Biochemist: The target is the bacterial SnoaL-like domain-containing protein, and the binder is an antibody Fv with a heavy chain (HC) and a light chain (LC), each numbered sequentially.
Target sequence: MDAAEIVTAYWKAARARDWAGFGELLADDVVYELPQTRERVRGREAYVRFNAEYPGDWDIEPIRITGDARHAASWMRFTVDGAEQTQVGFFELDDTGRIARIADFWPTPYEPPLGREHLVERY
Starting binder: VH: QVQLVQSGAEVKKPGESVKVSCKASGYTLVFNRIHWVRQAPGQGLEWMGWISLNLGLTQYNEKFKGRVTITADKSTSTAYMELSSLRSEDTAVYYCARFVVLDDYWGQGTTVTVSS VL: DIQMTQSPSSLSASVGDRVTITCKASQNIYNALAWYQQKPGKAPKLLISSWDPLQSGVPSRFSGSGSGTDFTLTISSLQPEDFATYFCQQDYGGKYTFGQGTKVEIK

Here is the predicted structure of the unmutated complex.
């Protein structure tokens, strides 16, 4: 099973609130980082709790998950209380095939710079 | 490539117990739950519970809680389902299964007949 | 535990007909739902999962829709090999429930 399949199972478990199944995909010593806020969570139990305590009526859908034997990236559509967000994540497996490293990004939409309207179309 | 091989058919009397085995082989994922699902003659599917072979965690359908025990032997990759206090309505084919993200694997089924 | 109410329990249809099967969950399960097909004498087989948006290996006549509590399987043009029993299955919270099944029979 490659890393993309593991990360797909990871997001499926989160969406279903299957926290036992979510935890089974993680290394015992998993490290999760939010580089935008400079936050870190260490360890399977702490990271499962971090996700299980996320508030709101949220949902998550895959746009694209891709990877190789050890690494994967996810591009997800996240919604909470009707508001959409984009998730981009980077994952690394350990030698047992469990997720050991996660870098998680939540880009905020912004207005494009002026002066390039002739080069693009808005969507 | 994944195979699930179950123990043979059983004939039981009301009040007895039955224990069905399910041996998993082939490529196995780290996330490795074995589910038990039964189907009475002419009836639908009824999920009984699962065990995680790696961690020994279990979950049960509340209907069977107190009567069903699911266990595993990691060294042989074998799961077991034991159903106690059998009644005639427990007559069914009992399946073990693996549900992965985009696929499923089922054992061949074990017929358990409960009759006086 | 979450209850899955499937309807109808059976239906008769002709080759070429559009067939619709519904499942209702007793609570919001988001999109933690799959559809299974079972032919007589065989174990069930996964038909549709929300995690395969391309529906790989599934004939295009099969489609699943819905979220939350109300879900539908549609067969747009019934074929002879589609006469089977269909089950919905939820896995929200790591516990599983099947609907009672819908038997699709040839008219």
């Amino acid at each position: 099973m490659d890393a993309a399949e593991i990360v797909t199972a990871y997001w499926k478990a989160a969406r279903a609130r299957d926290w036992a199944g979510f935890g089974e995909l993680l290394a015992d010593d998993v490290v999760y980082e939010l580089p935008q806020t400079r936050e870190r969570v260490r360890g399977r139990e702490a990271y499962v709790r971090f996700n299980a305590e996320y508030p709101g009526d949220w949902d998550i859908e895959p746009i694209r998950i891709t990877g190789d034997a050890r690494h994967a990236a996810s591009w997800m559509r996240f919604t909470v209380d009707g508001a959409e967000q984009t998730q981009v994540g980077f994952f690394e497996l350990d030698d047992t095939g469990r997720i050991a490293r996660i870098a998680d990004f939540w880009p905020t939409p912004y207005e494009p710079p002026l002066g390039r309207e002739h080069l693009v179309e808005r969507y | 490539q994944v195979q699930l091989v179950q123990s043979g058919a059983e004939v039981k009397k009301p009040g007895e117990s039955v224990k069905v085995s399910c041996k998993a082989s082939g490529y196995t994922l780290v996330f490795n739950r074995i589910h038990w699902v039964r189907q009475a003659p002419g009836q639908g599917l009824e999920w009984m519970g699962w065990i995680s072979l790696n961690l020994g965690l279990t979950q049960y359908n509340e209907k069977f809680k107190g009567r069903v025990t699911i266990t595993a032997d990691k060294s042989t990759s074998t799961a077991y389902m034991e159903l106690s206090s059998l009644r005639s309505e427990d007559t069914a084919v009992y399946y073990c299964a693996r549900f992965v993200v985009l696929d499923d694997y089922w054992g061949q089924g074990t017929t358990v007949t409960v009759s006086s | 535990d979450i209850q899955m109410t499937q309807s109808p329990s059976s239906l008769s249809a002709s080759v070429g007909d559009r067939v619709t099967i519904t499942c209702k969950a007793s609570q919001n399960i988001y999109n933690a739902l799959a559809w299974y097909q079972q032919k007589p004498g065989k174990a069930p087989k996964l038909l549709i999962s929300s995690w395969d948006p391309l529906q790989s290996g599934v004939p295009s006549r099969f489609s699943g829709s819905g979220s939350g509590t109300d879900f539908t399987l549609t067969i747009s043009s019934l074929q002879p090999e589609d006469f089977a029993t269909y089950f919905c299955q939820q896995d929200y919270g790591g516990k599983y429930t099947f609907g009672q099944g819908t038997k699709v029979e040839i008219k």
The structures and binding effects we discuss are all computed; none has been measured. The starting design is the first incumbent. Does HC L29V/S52H/LC Y92W compromise recognition of the target?

Structural biologist: Yes, recognition is predicted to be compromised, so the incumbent stays. In CDR-H2, HC Ser52 hydrogen-bonds to the target's Glu24, and in CDR-L3, LC Tyr92 packs against Ala16 and Arg17. HC Leu29, in CDR-H1, has no steady contact. The variant's pose is too uncertain to show what replaces these. One possibility is that the bulkier histidine does not fit where serine bonded to Glu24, but the mutations were not separated.

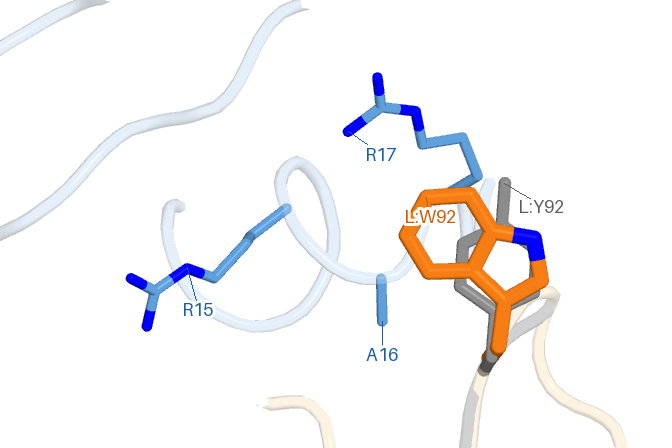
Close-up of LC Y92W, with the old side chain in gray, the new one in orange and the target's Arg15, Ala16 and Arg17 in blue. Only one of the repeated predictions is pictured each time, with dashes for its possible hydrogen bonds; some don't hold up in repeat predictions, and the text doesn't count them.

Biochemist: My supervisor asked me to check this one: is the HC Y27V/R33N/V101N version a better binder than the incumbent?

Structural biologist: No, it is predicted to be a much poorer binder, and it is dropped. HC Arg33, in CDR-H1, forms salt bridges with the target's Asp18 and Glu24. HC Val101, in CDR-H3, packs on Thr8, Ala9 and Lys12, while HC Tyr27 has no steady contact. The new pose can't be trusted in detail, but neutral asparagine cannot replace arginine's charge, which probably contributes to the loss.

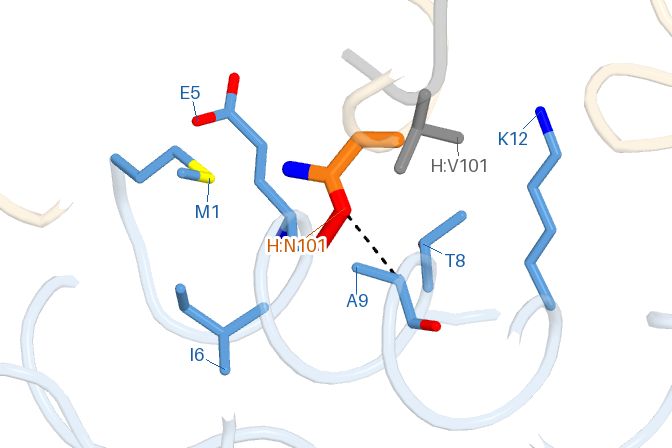
Close-up of HC V101N, with the target's Met1, Glu5, Ile6, Thr8, Ala9 and Lys12.

Biochemist: Would HC R33K/LC Y30W disrupt binding to the target?

Structural biologist: Yes, binding is expected to be badly disrupted, and the incumbent is kept. Lysine preserves the positive charge facing Asp18 and Glu24, so lost charge cannot be the explanation here. LC Tyr30, in CDR-L1, hydrogen-bonds to the target's Arg17 and Asp57 and packs on both, as well as on Asp59. Tryptophan is larger and lacks the tyrosine hydroxyl, which may cost some of that. The model is too unsure of the new pose to divide the blame.

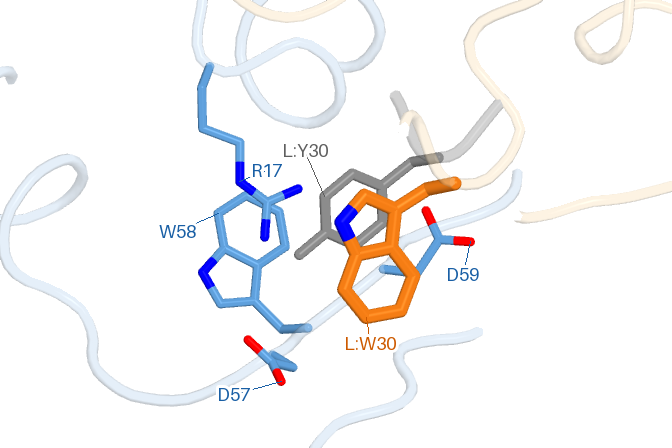
Close-up of LC Y30W, with the target's Arg17, Asp57, Trp58 and Asp59.

Biochemist: Can you tell me whether binding gets worse or better with the HC F31L/LC Y92D variant?

Structural biologist: Better, most likely, so this design becomes the incumbent, with HC Leu31 and LC Asp92. The contacts don't explain why. HC Phe31 packed on the target's Gly21 and Leu25, whereas Leu31 only grazes Met1. LC Tyr92 packed on Ala16 and Arg17, whereas Asp92 makes only slight contact with Ala16. The neighboring LC Asp91 even loses its salt bridge with Lys12 and ends up near Asp18, a like charge. The predicted gain belongs to the pair, not to either mutation alone.

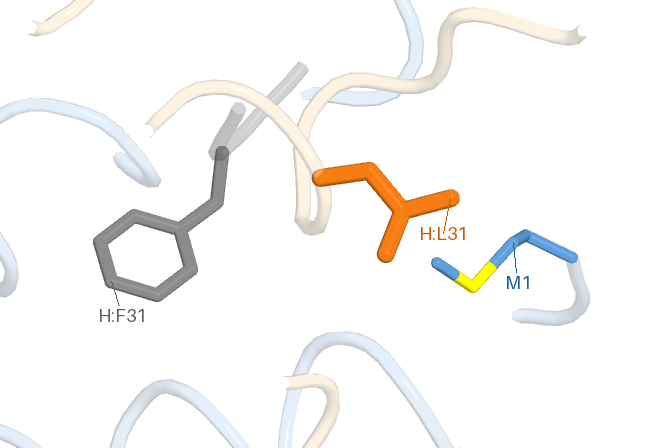
Close-up of HC F31L, with the old binder laid onto the new pose and the target's Met1 shown.

Biochemist: Does HC L29D/L55F/LC G93N sacrifice binding strength?

Structural biologist: Yes, some strength is predicted to be sacrificed, and the incumbent remains. HC Leu29 lightly touches the target's Arg98; Asp29 packs on Met1 instead. HC Phe55, in CDR-H2, stays on Glu24 as Leu55 did, and LC Asn93 keeps glycine's backbone-to-backbone hydrogen bond with Ala16. The likeliest weak point is Asp29, whose charge gains nothing from nonpolar Met1.

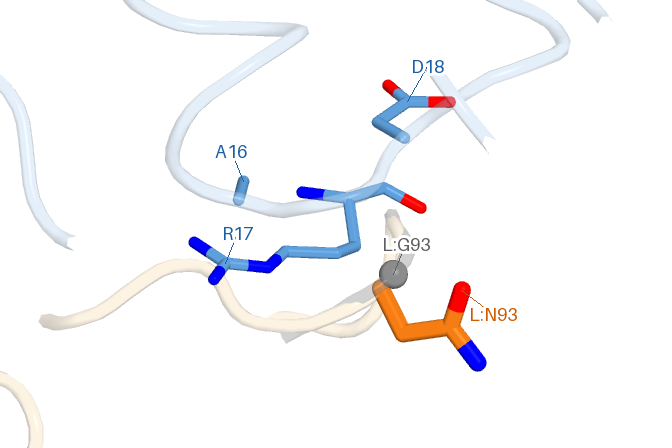
Close-up of LC G93N, with the target's Ala16, Arg17 and Asp18.

Biochemist: Does HC L29F/L55F/V100E compromise recognition of the target?

Structural biologist: Yes, the prediction is that recognition suffers, and the incumbent holds. HC Phe29 finds no steady contact. HC Phe55 packs on the target's Glu24 and also reaches Arg44. In CDR-H3, HC Val100 had brushed Met1, Glu5 and Lys12, and Glu100 loses those touches, perhaps because its charge is unwelcome near Glu5. A new hydrogen bond from LC Asn31 to Asp59 and packing of LC Pro53 on Pro62 do not make up the difference.

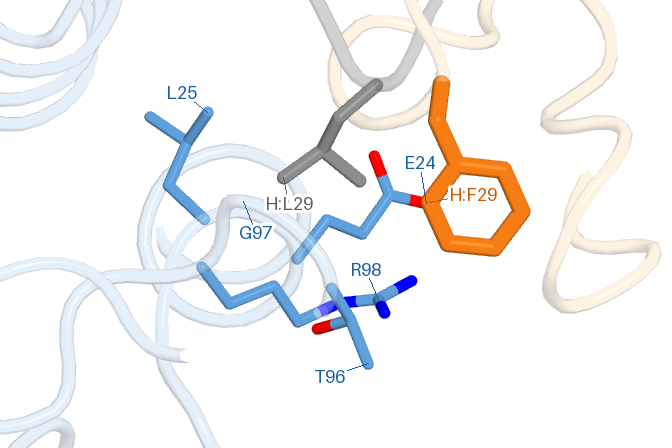
Close-up of HC L29F, with the target's Glu24, Leu25, Thr96, Gly97 and Arg98.

Biochemist: Another for my supervisor: is the HC L31I/R33T/LC Y30P version a better binder than the incumbent?

Structural biologist: No, it is modelled as a far poorer binder and is not adopted. In the incumbent, HC Arg33 pairs with the target's Asp18, LC Tyr30 hydrogen-bonds to Asp57 and packs on Asp59, and HC Leu31 barely meets Met1. The variant has no dependable pose. Threonine has no charge to offer Asp18, a plausible part of the loss, though the proline change could matter as much.

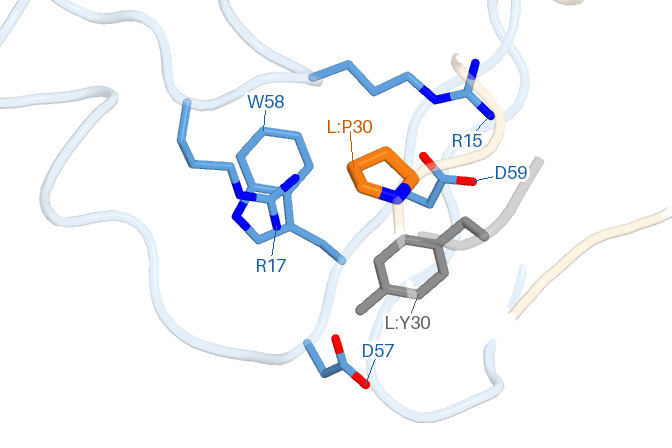
Close-up of LC Y30P, with the variant laid onto the earlier design's pose and the target's Arg15, Arg17, Asp57, Trp58 and Asp59 shown.

Biochemist: Would HC N54D/L55F/LC S50Q disrupt binding to the target?

Structural biologist: No, it is predicted to enhance binding, and all three mutations carry forward. HC Asn54, in CDR-H2, only skimmed the target's Arg98; Asp54 forms a salt bridge with it, a natural match of opposite charges that may underlie the gain. HC Phe55 packs on Glu24, Arg44 and Arg98, where Leu55 reached only Glu24. LC Gln50, in CDR-L2, gives up serine's faint touches on Arg15 and Pro62. Elsewhere, the backbones of LC Ile29 and LC Tyr30 now hydrogen-bond to Arg15, and Tyr30 packs on it too.

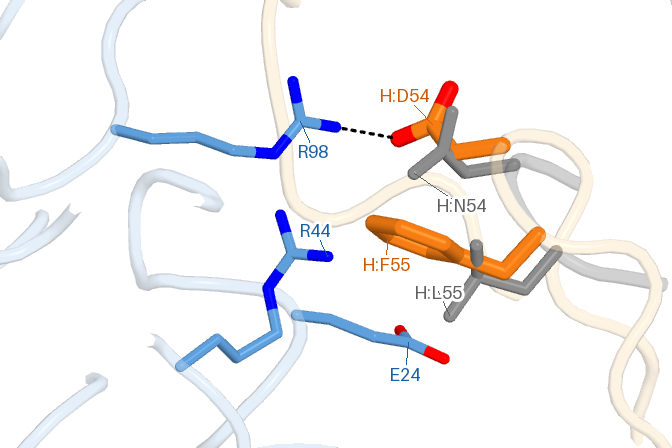
Close-up of HC L55F and HC N54D, with the target's Glu24, Arg44 and Arg98.

Biochemist: Can you tell me whether HC L29K/L102F/LC G93N makes binding worse or better?

Structural biologist: Worse, most likely, and by a wide margin; the incumbent stands. HC Leu29 now packs on the target's Thr96, but Lys29 only grazes Met1 and Ile6, poor company for a charge. HC Phe102, in CDR-H3, gains packing on Thr8, and LC Asn93 keeps the backbone pairing with Ala16. HC Val30 also gains Met1, LC Ala32 gains Arg15, and LC Trp51 hydrogen-bonds to the backbone of Ile60. Against that, LC Tyr30 loses its backbone hydrogen bond to Arg15, LC Asn31 its packing there, and LC Asp91 its packing on Ala16.

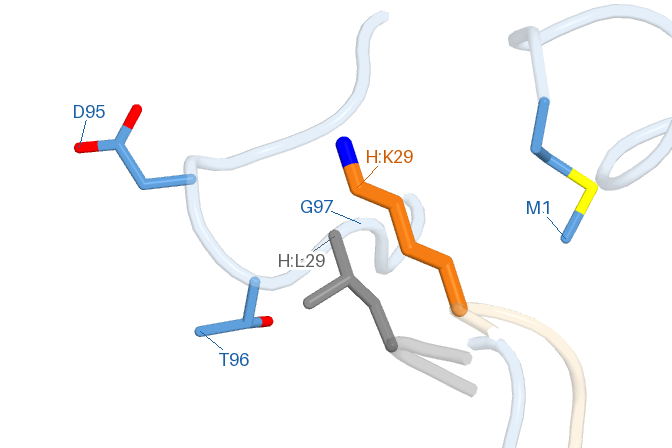
Close-up of HC L29K, with the target's Met1, Asp95, Thr96 and Gly97.

Biochemist: Does HC R33F/LC N28R/G93Y sacrifice binding strength?

Structural biologist: Yes, a great deal of strength is predicted to go, and the design is set aside. HC Arg33 holds salt bridges with the target's Asp18 and Glu24, and uncharged phenylalanine cannot form them, a likely contributor. In the light chain, Asn28 lightly touches Asp57, and Gly93 pairs backbone to backbone with Ala16. No reliable pose shows what Arg28 or Tyr93 does, so their shares remain unknown.

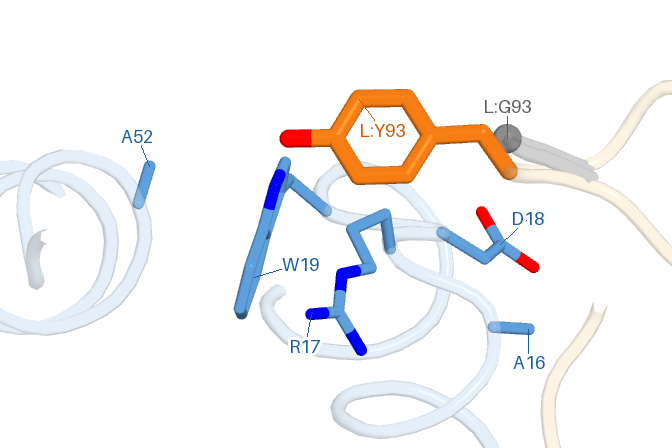
Close-up of LC G93Y, with the variant laid onto the earlier design's pose and the target's Ala16, Arg17, Asp18, Trp19 and Ala52 shown.

Biochemist: Does HC L29E/L31F/LC G93N compromise recognition of the target?

Structural biologist: Yes, recognition is expected to be compromised, so nothing changes in the incumbent. HC Leu31 now packs on the target's Met1, Ala9 and Leu25, but Phe31 keeps only Leu25, and that narrower nonpolar contact may be part of the cost. HC Glu29 has just light contact with Thr96 and Arg98, without a salt bridge. LC Asn93 again preserves the bond to Ala16. HC Val30 gains Gly97 and HC Leu102 gains Glu5, while LC Tyr30 loses its backbone bond to Arg15 and LC Asp91 its packing on Ala16.

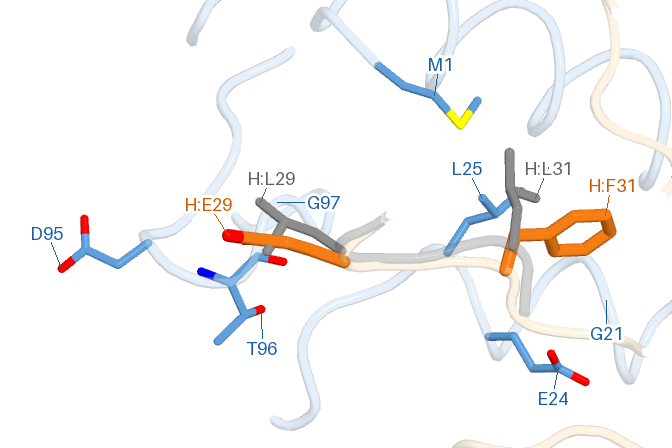
Close-up of HC L31F and HC L29E, with the target's Met1, Gly21, Glu24, Leu25, Asp95, Thr96 and Gly97.

Biochemist: My supervisor is asking again: is the HC V101L/LC W51Y/G94D version a better binder than the incumbent?

Structural biologist: No, it is predicted to be much the poorer binder, and the incumbent is retained. LC Trp51, in CDR-L2, packs across the target's Thr8, Trp11, Lys12, Arg15 and Pro62. Tyrosine's smaller ring system probably cannot cover as much. HC Val101 packs on Glu5, Thr8 and Ala9, and LC Gly94 sits lightly by Asp18. With the new pose unsettled, the effects of Leu101 and Asp94 can't be told apart from that of Tyr51.

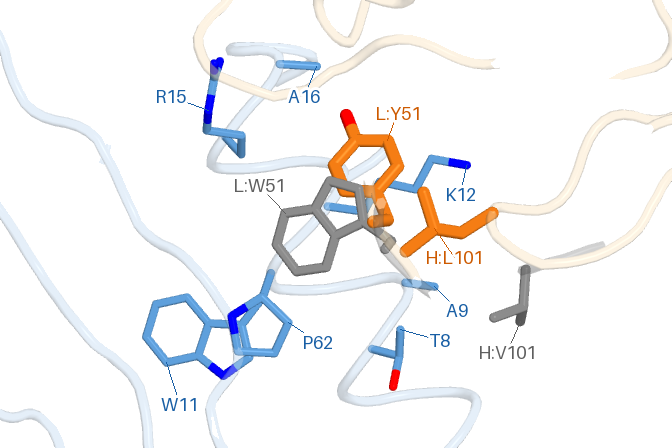
Close-up of LC W51Y and HC V101L, with the variant laid onto the earlier design's pose and the target's Thr8, Ala9, Trp11, Lys12, Arg15, Ala16 and Pro62 shown.

Biochemist: Would HC D54Q/LC D92E disrupt binding to the target?

Structural biologist: Yes, severe disruption is predicted, and HC Asp54 and LC Asp92 stay. Asp54 forms the salt bridge with the target's Arg98, and glutamine, being neutral, cannot, which is the more obvious suspect. LC Asp92 makes only slight contact with Ala16, and glutamate keeps its charge on a longer side chain. The variant's own contacts are too uncertain to settle the matter.

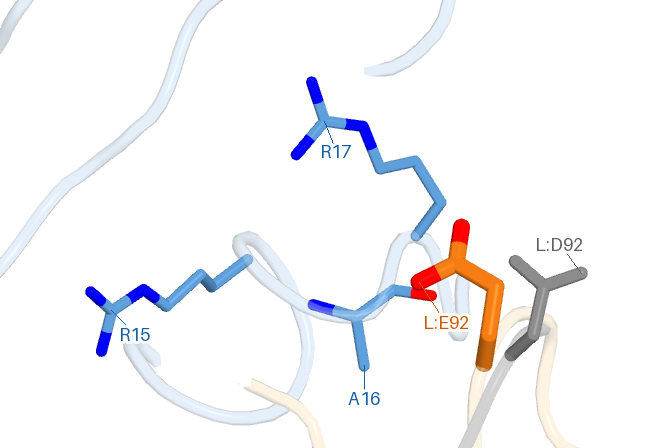
Close-up of LC D92E, with the target's Arg15, Ala16 and Arg17.

Biochemist: Can you tell me whether binding gets worse or better with the LC Y30T/D92E variant?

Structural biologist: Worse, most likely, so the incumbent survives. LC Tyr30 packs on the target's Arg15, Arg17, Asp57 and Asp59 and hydrogen-bonds to Asp57. Thr30 retains the backbone bond to Arg15 and adds one from its side chain to Arg15's backbone, but loses the rest, plausibly for want of an aromatic ring. LC Glu92 still only brushes Ala16. LC Asp91 regains its salt bridge with Lys12 and moves away from Asp18, and HC Val101 adds packing on Lys12. LC Ile29's backbone bond to Arg15 and Asp91's packing on Ala16 disappear.

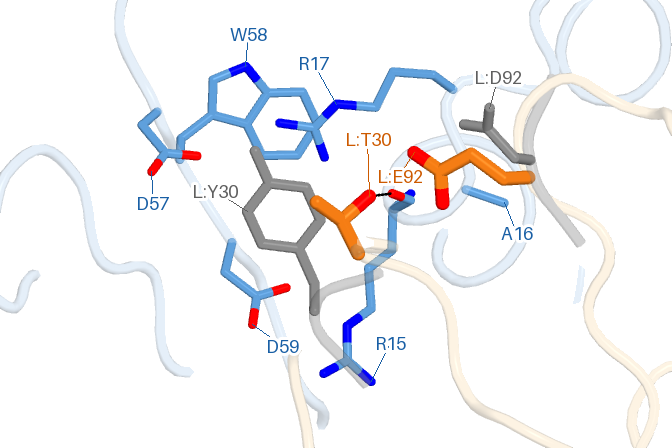
Close-up of LC Y30T and LC D92E, with the target's Arg15, Ala16, Arg17, Asp57, Trp58 and Asp59.

Biochemist: Does HC F55R/LC D92Y/G93K sacrifice binding strength?

Structural biologist: Yes, a loss of strength is predicted, and the variant goes no further. HC Phe55 packs on the target's Glu24, Arg44 and Arg98; Arg55 instead lies near Arg44, where like charges should repel. LC Tyr92 does pack on Ala16 and Arg17, and LC Lys93 keeps the backbone bond to Ala16 while packing on Arg17. HC Leu29, Val30 and Val101 also gain packing, on Arg98, Met1 and Lys12 respectively. Lost are HC Ser52's hydrogen bond to Glu24, HC Leu31's packing on Leu25 and LC Ile29's backbone bond to Arg15.

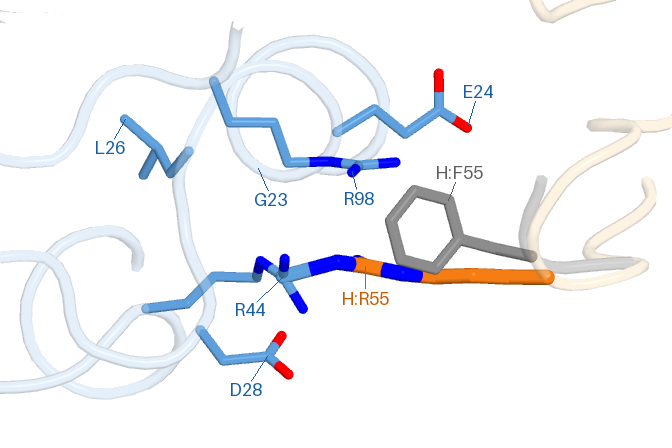
Close-up of HC F55R, with the target's Gly23, Glu24, Leu26, Asp28, Arg44 and Arg98.

Biochemist: Does HC L29H/F55L/LC N31L compromise recognition of the target?

Structural biologist: Yes, recognition is predicted to be heavily compromised, and the incumbent is unchanged. LC Asn31, in CDR-L1, hydrogen-bonds to the target's Arg15 and packs on it; leucine's side chain cannot hydrogen-bond, which may hurt. HC Leu29 packs on Thr96, and HC Phe55 spans Glu24, Arg44 and Arg98. The variant's pose is not clear enough to say how His29, Leu55 and Leu31 share the loss.

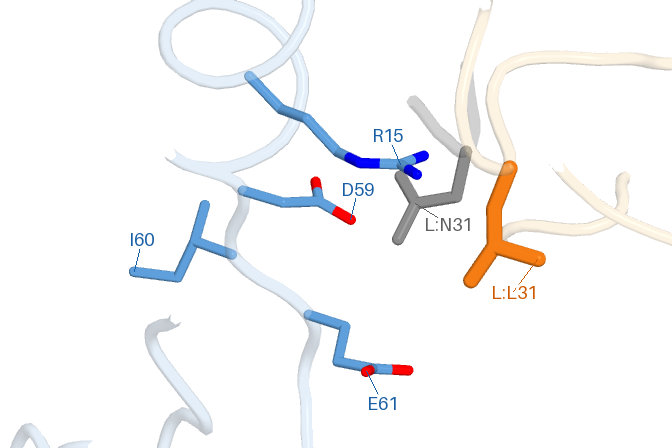
Close-up of LC N31L, with the target's Arg15, Asp59, Ile60 and Glu61.

Biochemist: My supervisor wants this checked too: is the LC A32N/D92L/G93N version a better binder than the incumbent?

Structural biologist: Yes, it is the better binder by prediction, and it takes over as the incumbent. LC Ala32, in CDR-L1, barely met the target's Arg15. Asn32 hydrogen-bonds to Lys12 and to the backbones of Arg15 and Ala16, and packs on the latter two. Its polar amide can make bonds that alanine's methyl cannot, a likely source of the gain. LC Leu92 packs on Ala16, which Asp92 only touched, and LC Asn93 maintains the backbone pairing there. HC Leu29 also gains Ile6. In exchange, the backbone bonds of LC Ile29 and Tyr30 to Arg15 vanish, as does Tyr30's packing on that residue.

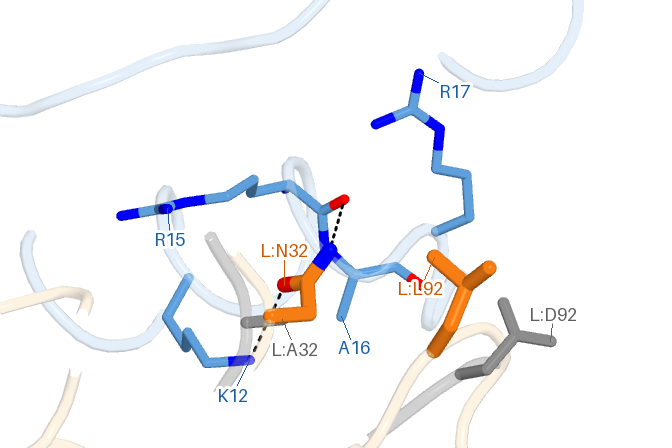
Close-up of LC A32N and LC D92L, with the target's Lys12, Arg15, Ala16 and Arg17.

Biochemist: Which design is the overall best, and how does it compare with the start?

Structural biologist: It is this last incumbent, predicted to bind far better than the starting design, with moderate confidence in its modelled interface.
Final binder: VH: QVQLVQSGAEVKKPGESVKVSCKASGYTLVLNRIHWVRQAPGQGLEWMGWISLDFGLTQYNEKFKGRVTITADKSTSTAYMELSSLRSEDTAVYYCARFVVLDDYWGQGTTVTVSS VL: DIQMTQSPSSLSASVGDRVTITCKASQNIYNNLAWYQQKPGKAPKLLISQWDPLQSGVPSRFSGSGSGTDFTLTISSLQPEDFATYFCQQDLNGKYTFGQGTKVEIK

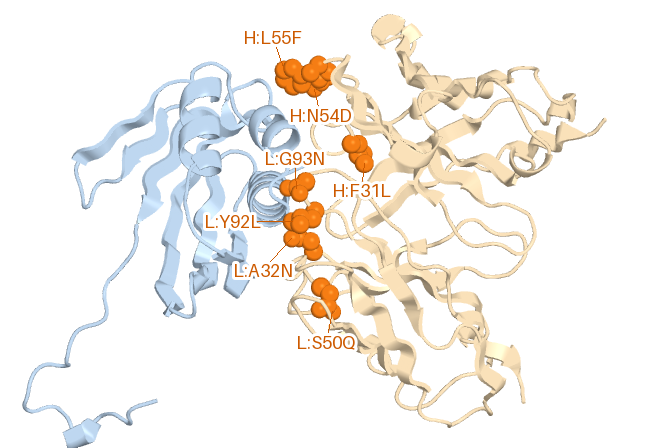
The whole final complex, with the target in pale blue, the binder in pale orange and the side chains that differ from the start as orange spheres.

Biochemist: What does this target want from a binder?

Structural biologist: The predictions favor matching its charges first. HC position 33 calls for arginine, facing Asp18 and sometimes Glu24: asparagine, lysine, threonine and phenylalanine all appear in designs that fare far worse, though always alongside other mutations. HC position 54 favors aspartate, opposite Arg98. HC Ser52 offers a small polar partner for Glu24, and LC Asp91 can pair with Lys12.

Next come the packing positions. HC position 55 suits a large nonpolar side chain such as phenylalanine, although that residue also appears in losing sets; arginine there faces Arg44. HC position 29 is best left as leucine, since every replacement tried, charged ones included, sits in a losing set. HC Leu31 and HC Val101 also look worth keeping. LC Trp51 covers a broad patch from Thr8 to Pro62, and LC Tyr30 combines a ring with a hydroxyl near Asp57 and Asp59.

Around Arg15 and Ala16, asparagine serves well at LC positions 31 and 32. LC position 92 is less clear: aspartate and then leucine arrive in improved designs, while tryptophan, glutamate and a return to tyrosine come with losses. LC Asn93 keeps its backbone bond to Ala16 in better and worse designs alike, so it seems tolerated rather than proven helpful.

What to avoid, then, is neutralizing HC Arg33 or Asp54, putting a charge at HC position 29 or a positive one at HC position 55, and trimming the aromatic side chains at LC positions 30 and 51. Because most mutations were tried in groups, these are leanings, not isolated effects.